# A nanobody against a DUF4325 domain protein

The starting design was a nanobody set against helices and an adjoining strand of a DUF4325 domain-containing protein from Gammaproteobacteria.

Target sequence: MNIIYHELPSGDLASRNLAIPQRQKIEEAISSQESVIEIDLRSVSSISESYADELFGVLVKTYGQETVLSHMKLVNADDFILHSIASVIKRRSQEFRACA

Starting nanobody: QVQLQESGGGLEQPGGSLRLSCATSGVISDIIMTGWYRQAPGKQRELVATFILGILEVYADFVEGRFTISRDNAKNTVYLQMNGLRPEDTAVYYCHALRYLRGTGGNESYWGQGTQVTVSS

Here is the predicted structure of the unmutated complex.
């Protein structure tokens, strides 16, 4: 299992459009069943729901919660950022099951 | 509504190991995070490691690969394996759970009573 390191951009992460390249990098890493991506949030001051949804929610909708979450680790995130990410993933997991 | 019970703390030498346990009971269906925080005297409580949705592992920078979070679903228990202990790891370690509140869109934190970890110099 290879570890791939990726640091998210600094500052206030708010624009869904700016999240797309970051999501694509994570997507490439998790598409290999032999890799885990370590995502570093040390420079992130805040994250909007739309940014977090593009980064994590879209992946959960596409590949399923188990596949996405088992191929990533997060480091250095502030509490409120983690709470936002967890809430987004939970909502997308609920929506996915409701639509299936 | 959520109860958390820690155990496994103690006194250890530098380089030693400890395993902390946290049993969860009560209303657990909407728990979206479960993990460990610590608080040293005179310092703010800080994240050590946690699970998001029981799968995604999250670690603080100072862990540096020394600690591993794990779980036993049959026992509703989360563990923290602490290896390579250093004097700066001395703190009260708290189990934490975050509950998602569907009606309000908010979250609610629950904390255990804490277990003391002491690493002698």
């Amino acid at each position: 299992m290879n570890i791939i390191y990726h640091e998210l951009p600094s500052g206030d992460l708010a624009s869904r459009n700016l999240a797309i390249p970051q999501r694509q990098k994570i997507e490439e890493a998790i598409s290999s069943q032999e890799s885990v991506i370590e995502i570093d949030l040390r420079s992130v001051s805040s994250i909007s729901e739309s940014y977090a949804d593009e980064l994590f929610g879209v992946l959960v909708k596409t590949y399923g919660q188990e596949t996405v979450l088992s191929h990533m680790k997060l480091v250095n995130a502030d509490d409120f950022i983690l709470h936002s990410i967890a809430s987004v993933i939970k909502r997308r997991s609920q929506e996915f099951r409701a639509c299936a | 509504q959520v109860q958390l019970q820690e155990s496994g703390g103690g006194l250890e030498q530098p380089g030693g190991s400890l395993r902390l346990s946290c049993a969860t009971s009560g209303v657990i269906s909407d728990i979206i995070m479960t993990g460990w925080y610590r608080q040293a005297p005179g310092k703010q409580r800080e994240l050590v490691a946690t699970f998001i949705l029981g799968i995604l592992e999250v670690y603080a920078d100072f862990v540096e690969g020394r600690f591993t979070i794990s779980r036993d679903n049959a026992k509703n228990t989360v563990y923290l394996q602490m290896n390579g202990l250093r004097p700066e790891d001395t703190a009260v370690y708290y189990c934490h759970a975050l509950r998602y509140l569907r009606g309000t869109g908010g979250n609610e934190s629950y904390w255990g009573q804490g277990t003391q970890v002491t690493v002698s110099s």

All structures were modelled, and every binding outcome was a prediction drawn from them, not a measurement. Numbering runs sequentially along each chain, not by an antibody scheme.

The binder's second loop, CDR2, paired its backbone with target Leu74 and Asn76 and laid nonpolar side chains around target Leu69. CDR1 covered the target helix near Ala86, and CDR3 met the same helix at His83, Ser87 and Lys90. Framework Tyr37 hydrogen-bonded to target Asp79.

## 1. Leucine 98 to methionine

In CDR3, Leu98 rested against target His83. With methionine there, predicted affinity fell, and the starting design was retained. Methionine kept the contact, but binder Met33 lost target Leu82, so the more flexible chain may have disturbed nearby packing.

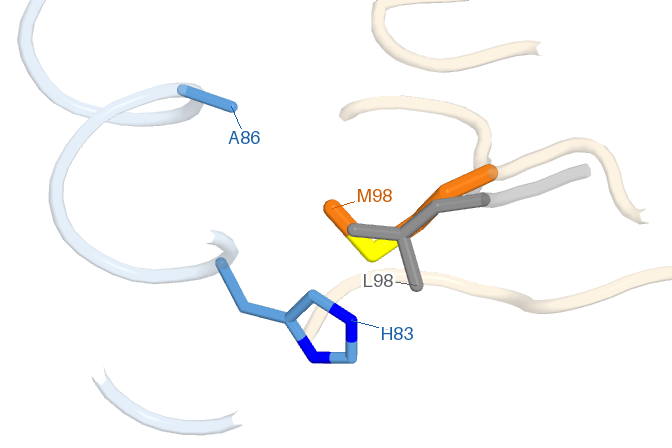
Leucine 98 (gray, old) to methionine (orange, new), with target His83 and Ala86 in blue. Here and below, any dashes link polar atoms that lie close in one sampled model; the text goes by what most predictions agree on, which may be fewer bonds.

## 2. Serine 29 and isoleucine 32 to arginine

In CDR1, Ser29 grazed target Lys90, while Ile32 packed against target Ala86 and Lys90. The pair was a large downgrade to predicted binding. The binder shifted, with Arg29 finding no steady partner and Arg32 only brushing the helix. Lost packing and added positive charge near a lysine were plausible causes.

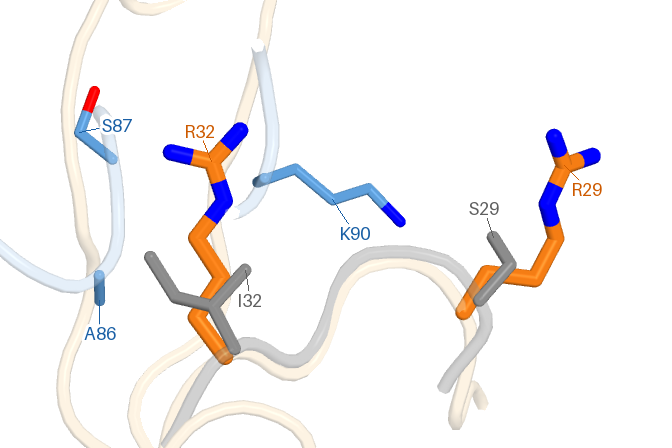
Serine 29 and isoleucine 32 to arginine, with target Ala86, Ser87 and Lys90.

## 3. Leucine 56 to asparagine, asparagine 107 to threonine

Leu56 in CDR2 lay among target Leu69, Met72, Lys73 and Leu74, and Asn107 in CDR3 hydrogen-bonded to target Ser87. This mutant's modelled grip was looser than before. Asn56 traded the packing for a hydrogen bond to the target's Met72 backbone, and Thr107 scarcely reached the serine. Binder Glu57 also lost its backbone pairing, suggesting a loosened CDR2.

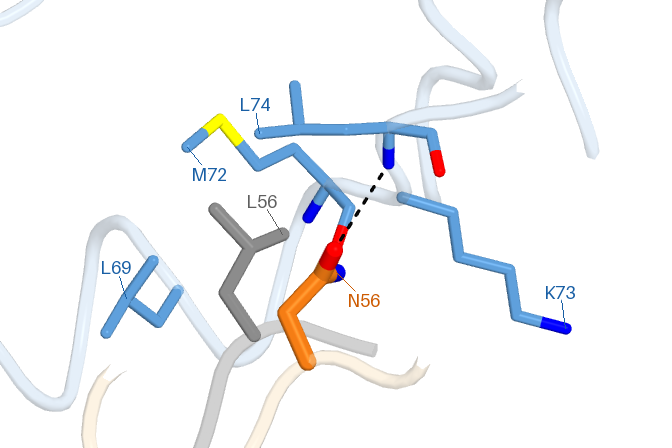
Leucine 56 to asparagine, with target Leu69, Met72, Lys73 and Leu74.

## 4. Leucine 56 to arginine, valine 58 to threonine

Binder Leu56 occupied that same patch, and nearby Val58 touched target Leu74 and Leu82. Computed binding came out far weaker than for the best design so far. Both new residues hydrogen-bonded to the target backbone and kept some packing, but binder Glu57 and Tyr59 no longer paired with target Leu74. The new bonds apparently could not repay that loss.

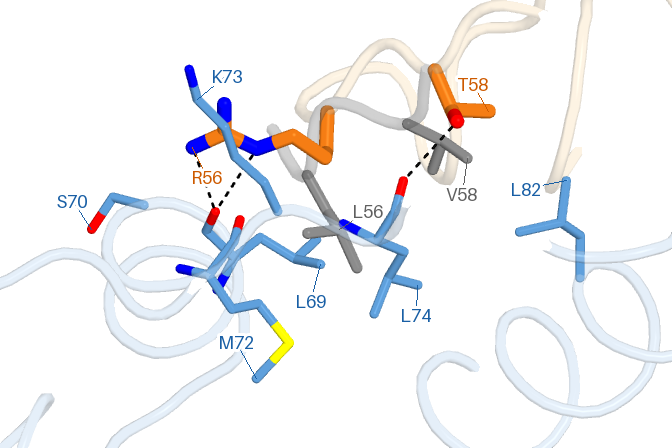
Leucine 56 to arginine and valine 58 to threonine, with target Leu69, Met72, Leu74 and Leu82.

## 5. Isoleucine 55 to tyrosine, valine 58 to tryptophan

In CDR2, Ile55 contacted target Gln65, Glu66, Leu69 and Ser70, and Val58 contacted target Leu74 and Leu82. Predicted affinity decreased sharply. The binder moved, taking Tyr55 to target Asp79 and Trp58 to target Lys90 and breaking its own Glu57 pairing. The two rings were probably too bulky together for the original fit.

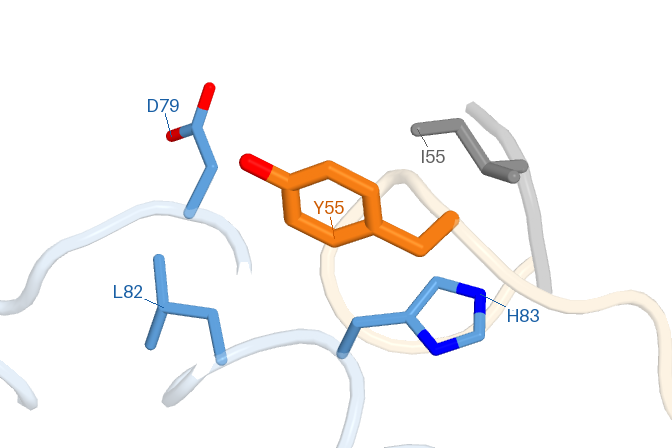
Isoleucine 55 to tyrosine, with the old binder overlaid on the new pose, beside target Asp79, Leu82 and His83.

## 6. Tyrosine 100 to tryptophan

Tyr100 in CDR3 leaned on target Ser87 and Lys90. This replacement was an upgrade to predicted binding and was carried forward. Tryptophan kept both contacts and reached target Arg91 and Gln94, while binder Asp30 gained a salt bridge to target Lys90. The larger ring likely helped by covering more of the helix.

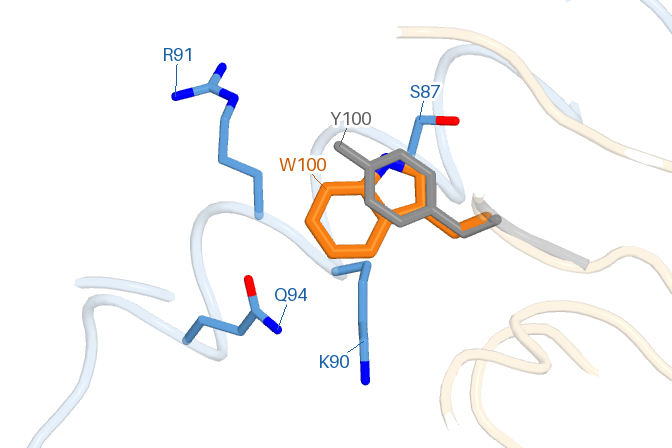
Tyrosine 100 to tryptophan, with target Ser87, Lys90, Arg91 and Gln94.

## 7. Arginine 102 and threonine 104 to serine

In CDR3, Arg102 skimmed target Gln94, and Thr104 had no stable contact. With both serines, expected affinity rose, and the pair was kept. Neither serine engaged the target steadily, so the contacts did not explain the gain.

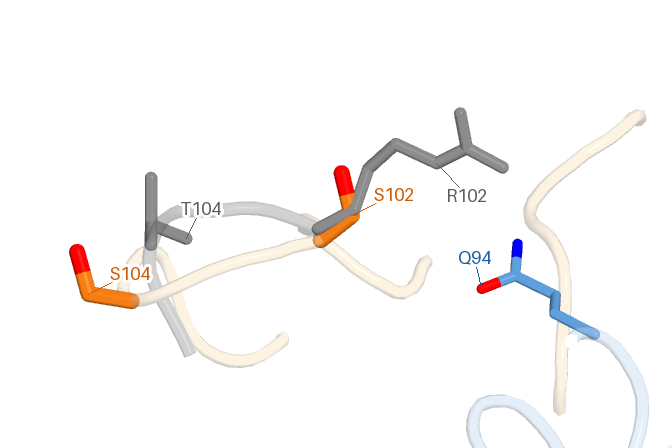
Arginine 102 and threonine 104 to serine, with target Gln94.

## 8. Threonine 50 to leucine, glutamate 57 to serine

In CDR2, Thr50 grazed target Leu82, while Glu57 formed a salt bridge with target Lys73 and paired with the target's Leu74 backbone. The prediction was a severe downgrade. Leu50 added little, Ser57 lost both interactions, and binder Tyr59 lost its backbone bonds to target Leu74 and Asn76. The salt bridge may have held the paired backbones in place.

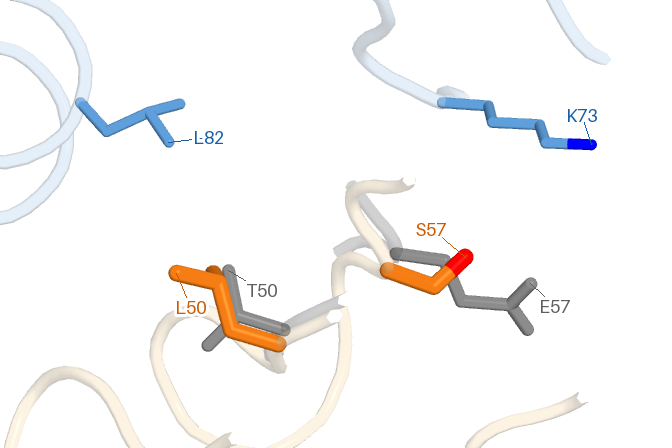
Threonine 50 to leucine and glutamate 57 to serine, with target Lys73 and Leu82.

## 9. Isoleucine 32 to threonine

Ile32 in CDR1 covered target Ala86 and Lys90. The mutant's predicted grip was much looser. Threonine retained the lysine contact but lost the alanine. Since this replacement came alone, it suggested that the small target residue needed a sizeable nonpolar partner.

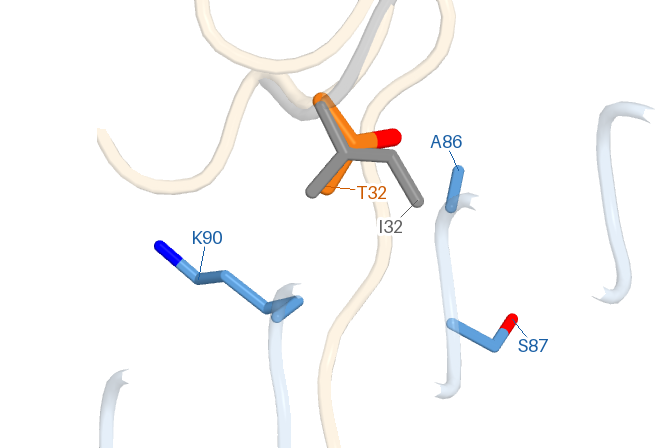
Isoleucine 32 to threonine, with target Ala86, Ser87 and Lys90.

## 10. Leucine 98 to valine, asparagine 107 to glutamine

Binder Leu98 touched target His83, and binder Asn107 bonded to target Ser87. Computed binding came out about equal to the best design so far, which was retained. Val98 still met the histidine, and Gln107 packed against it and bonded to its backbone, perhaps an even exchange.

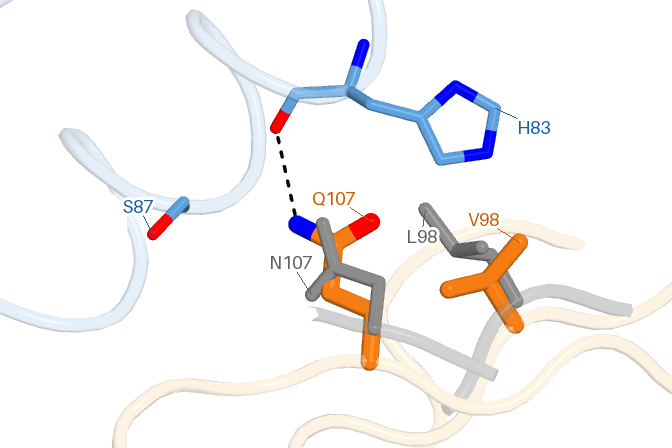
Leucine 98 to valine and asparagine 107 to glutamine, with target His83 and Ser87.

## 11. Leucine 53 to phenylalanine, glutamate 57 to arginine

In CDR2, Leu53 sat against target Leu69, Ile89 and Lys90, and Glu57 bridged to target Lys73. Modelled affinity decreased greatly. Phe53 added contacts with target Gln65 and Ala86, while Arg57 kept the backbone pairing but lost the salt bridge. Charge reversal beside the lysine was a likely cause, although it was not tested alone.

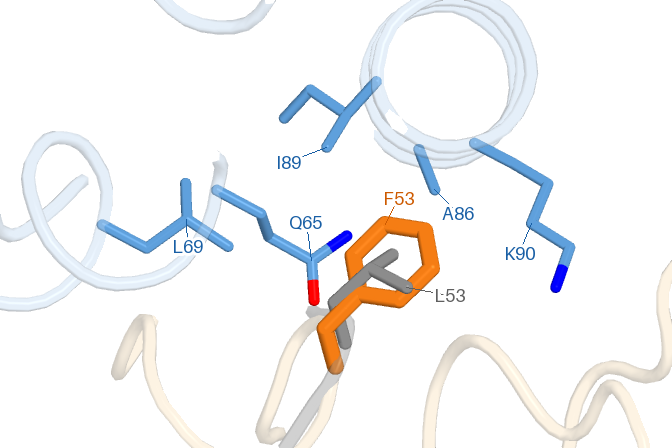
Leucine 53 to phenylalanine, with target Gln65, Leu69, Ala86, Ile89 and Lys90.

## 12. Glycine 106 to alanine

Gly106 in CDR3 had no lasting contact with the target. The computed verdict was neutral, and glycine stayed. Alanine found no partner either, so its methyl group presumably mattered little.

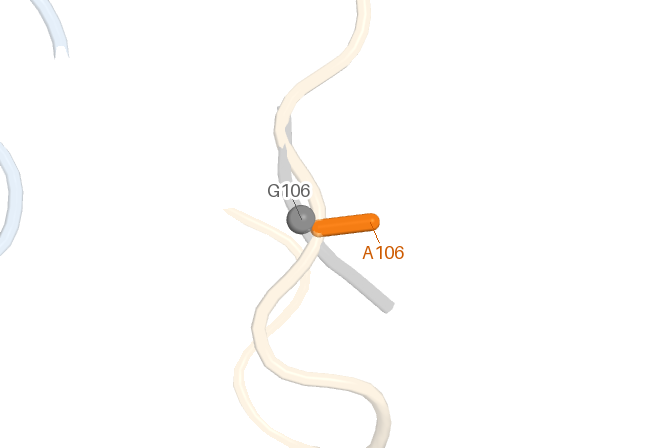
Glycine 106 to alanine, with no target residue near enough to draw.

## 13. Valine 58 to glycine, tryptophan 100 to glutamate

Binder Val58 touched target Leu74 and Leu82, and binder Trp100 lay along target Ser87, Lys90 and Gln94. With both replacements, predicted affinity rose, and this mutant became the best design so far.

Glu100 hydrogen-bonded to target Ser87 and made a backbone hydrogen bond with target Lys90. Gly58 hardly touched the target, but binder Leu47, Ile52 and Leu53 gained contacts with target Asp79, Leu82 and Ala86, respectively. Other contacts lapsed, including the hydrogen bond from binder Asn107. Removing the valine may have let its neighbours settle closer, though neither replacement could be credited alone.

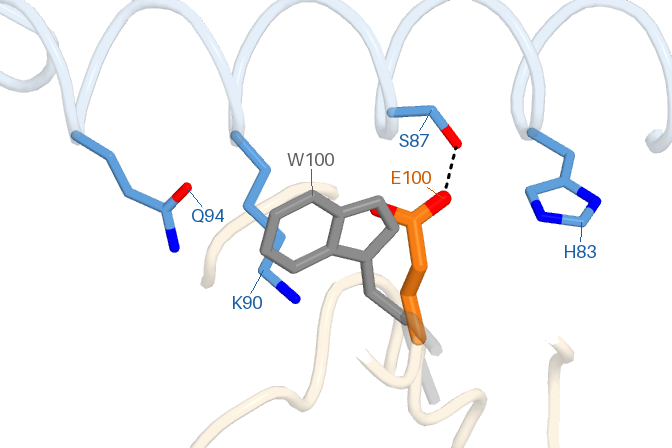
Tryptophan 100 to glutamate, with target His83, Ser87, Lys90 and Gln94.

## 14. Isoleucine 52 to asparagine, tyrosine 59 to phenylalanine

In CDR2, Ile52 covered target Leu82 and Ala86, and Tyr59 made backbone bonds with target Leu74, Asn76 and Ala77. The pair was a major downgrade to predicted binding. The binder could not be placed reliably, leaving no contacts to interpret. A polar amide on a nonpolar patch was one possible cause.

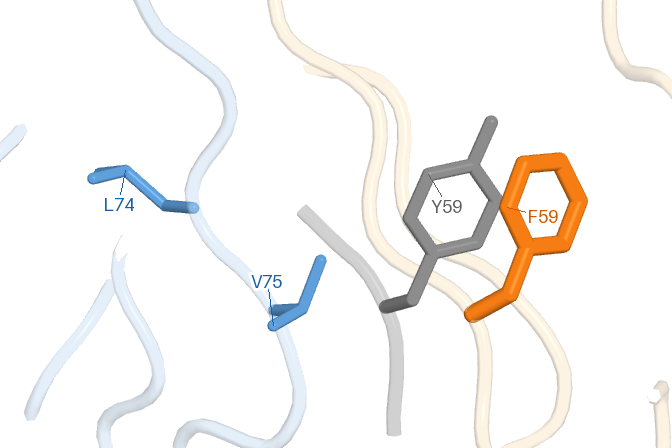
Tyrosine 59 to phenylalanine, with target Leu74 and Val75.

## 15. Leucine 56 to phenylalanine, glutamate 100 to alanine

Binder Leu56 nestled between target Leu69 and the strand, while binder Glu100 held target Ser87 and Lys90. The modelled grip was far looser. The new ring reached the target's own Phe56 and Val68 but left its Leu69 and Lys73. Ala100 made no steady contact, and binder Asp30 lost its salt bridge. Either replacement could have been responsible.

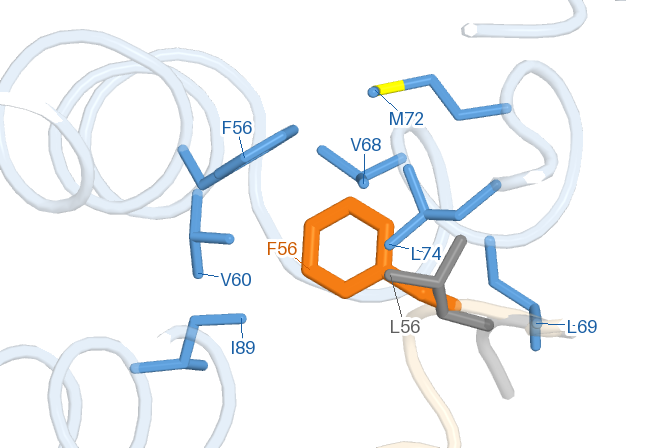
Leucine 56 to phenylalanine, with target Phe56, Val68, Leu69, Met72 and Leu74.

## 16. Leucine 53 to histidine, leucine 98 to tyrosine

Binder Leu53 contacted target Gln65, Ala86, Ile89 and Lys90, and binder Leu98 met target His83. Predicted binding came out about level, and neither replacement was kept. Both rings preserved the packing, and His53 added hydrogen bonds to the target backbone at Ala86 and Lys90. These perhaps only offset the cost of burying a polar group.

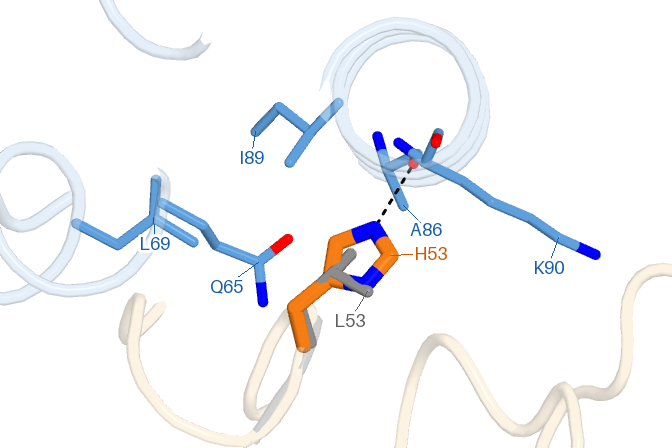
Leucine 53 to histidine, with target Gln65, Leu69, Ala86, Ile89 and Lys90.

## 17. Threonine 50 to alanine, glutamate 100 to leucine

Binder Thr50 brushed target Leu82, and binder Glu100 bonded to target Ser87 and Lys90. Expected affinity was maintained, leaving the best design so far unchanged. Ala50 remained marginal, and Leu100 packed against target Lys90 and Arg91. Binder Tyr37 gained a hydrogen bond to target His83 while binder Asp30 lost its salt bridge, so gains and losses may have cancelled.

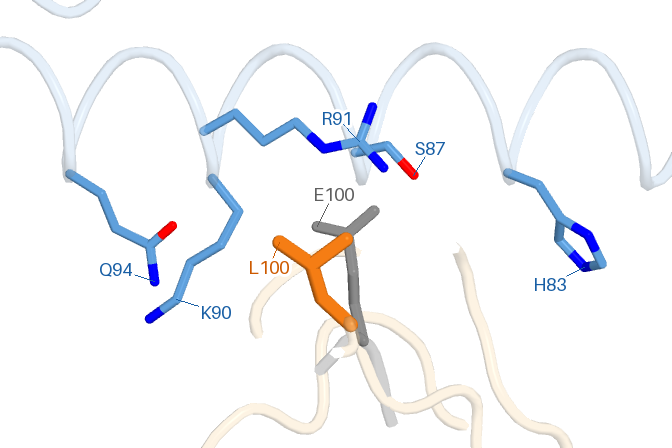
Glutamate 100 to leucine, with target Ser87, Lys90 and Arg91.

## 18. Isoleucine 55 to arginine, asparagine 107 to leucine

Binder Ile55 lay on target Glu66, Leu69 and Ser70, while binder Asn107 by now had no steady partner. The computed verdict was a loss. Arg55 formed a salt bridge with the glutamate and kept the other contacts, Leu107 grazed target His83, and binder Glu100 gained a bridge to target Lys90. Binder Leu53 lost target Ala86, but the contacts did not clearly explain the decline.

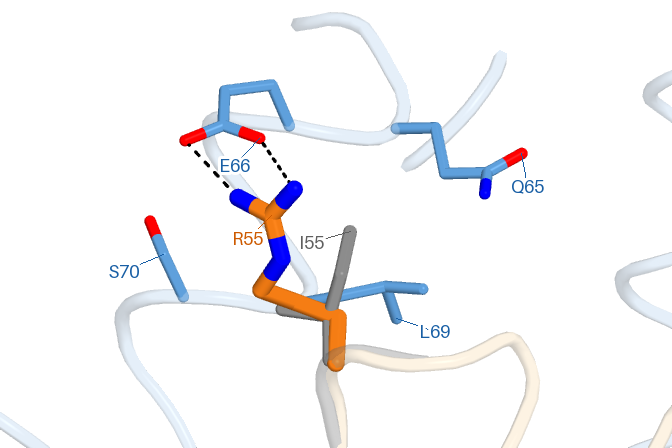
Isoleucine 55 to arginine, with target Gln65, Glu66, Leu69 and Ser70.

## The final design

Mutant 13 was the best overall, with predicted binding far better than at the start. It carried valine 58 to glycine, tyrosine 100 to glutamate, arginine 102 to serine and threonine 104 to serine.

Final nanobody: QVQLQESGGGLEQPGGSLRLSCATSGVISDIIMTGWYRQAPGKQRELVATFILGILEGYADFVEGRFTISRDNAKNTVYLQMNGLRPEDTAVYYCHALRELSGSGGNESYWGQGTQVTVSS

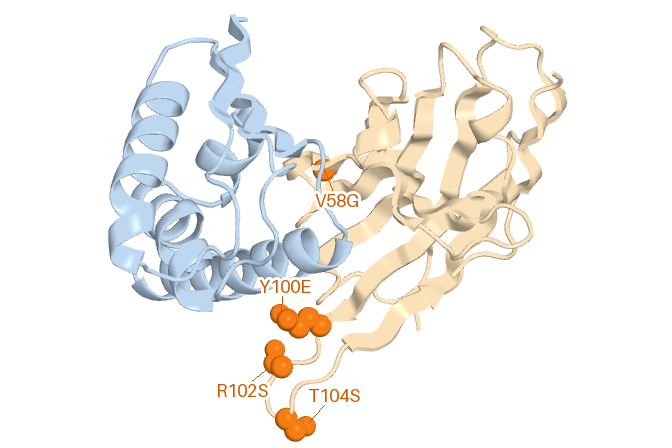
The final complex, with the target pale blue, the binder pale orange and the changed side chains as orange spheres.

## What this target wanted

The predictions favored a CDR2 whose backbone at positions 57 and 59 paired with the target around Leu74, with glutamate at 57 facing target Lys73. They also favored aliphatic side chains at binder positions 32, 52, 55 and 56, covering target Leu69, Leu74, Leu82 and Ala86. Of these, only Ile32 was tested alone.

Other binder positions allowed more choice. Position 100 accepted tryptophan and, in paired mutants, glutamate or leucine. Glycine at 58 and serines at 102 and 104 accompanied predicted gains. Position 98 tolerated valine or tyrosine in pairs, although methionine alone fared worse.

The predictions disfavored mutants that made the aliphatic anchors polar, crowded positions 55, 56 or 58 with aromatic rings, or removed the acid at 57. Extra hydrogen bonds or salt bridges did not rescue mutants that had given up those anchors.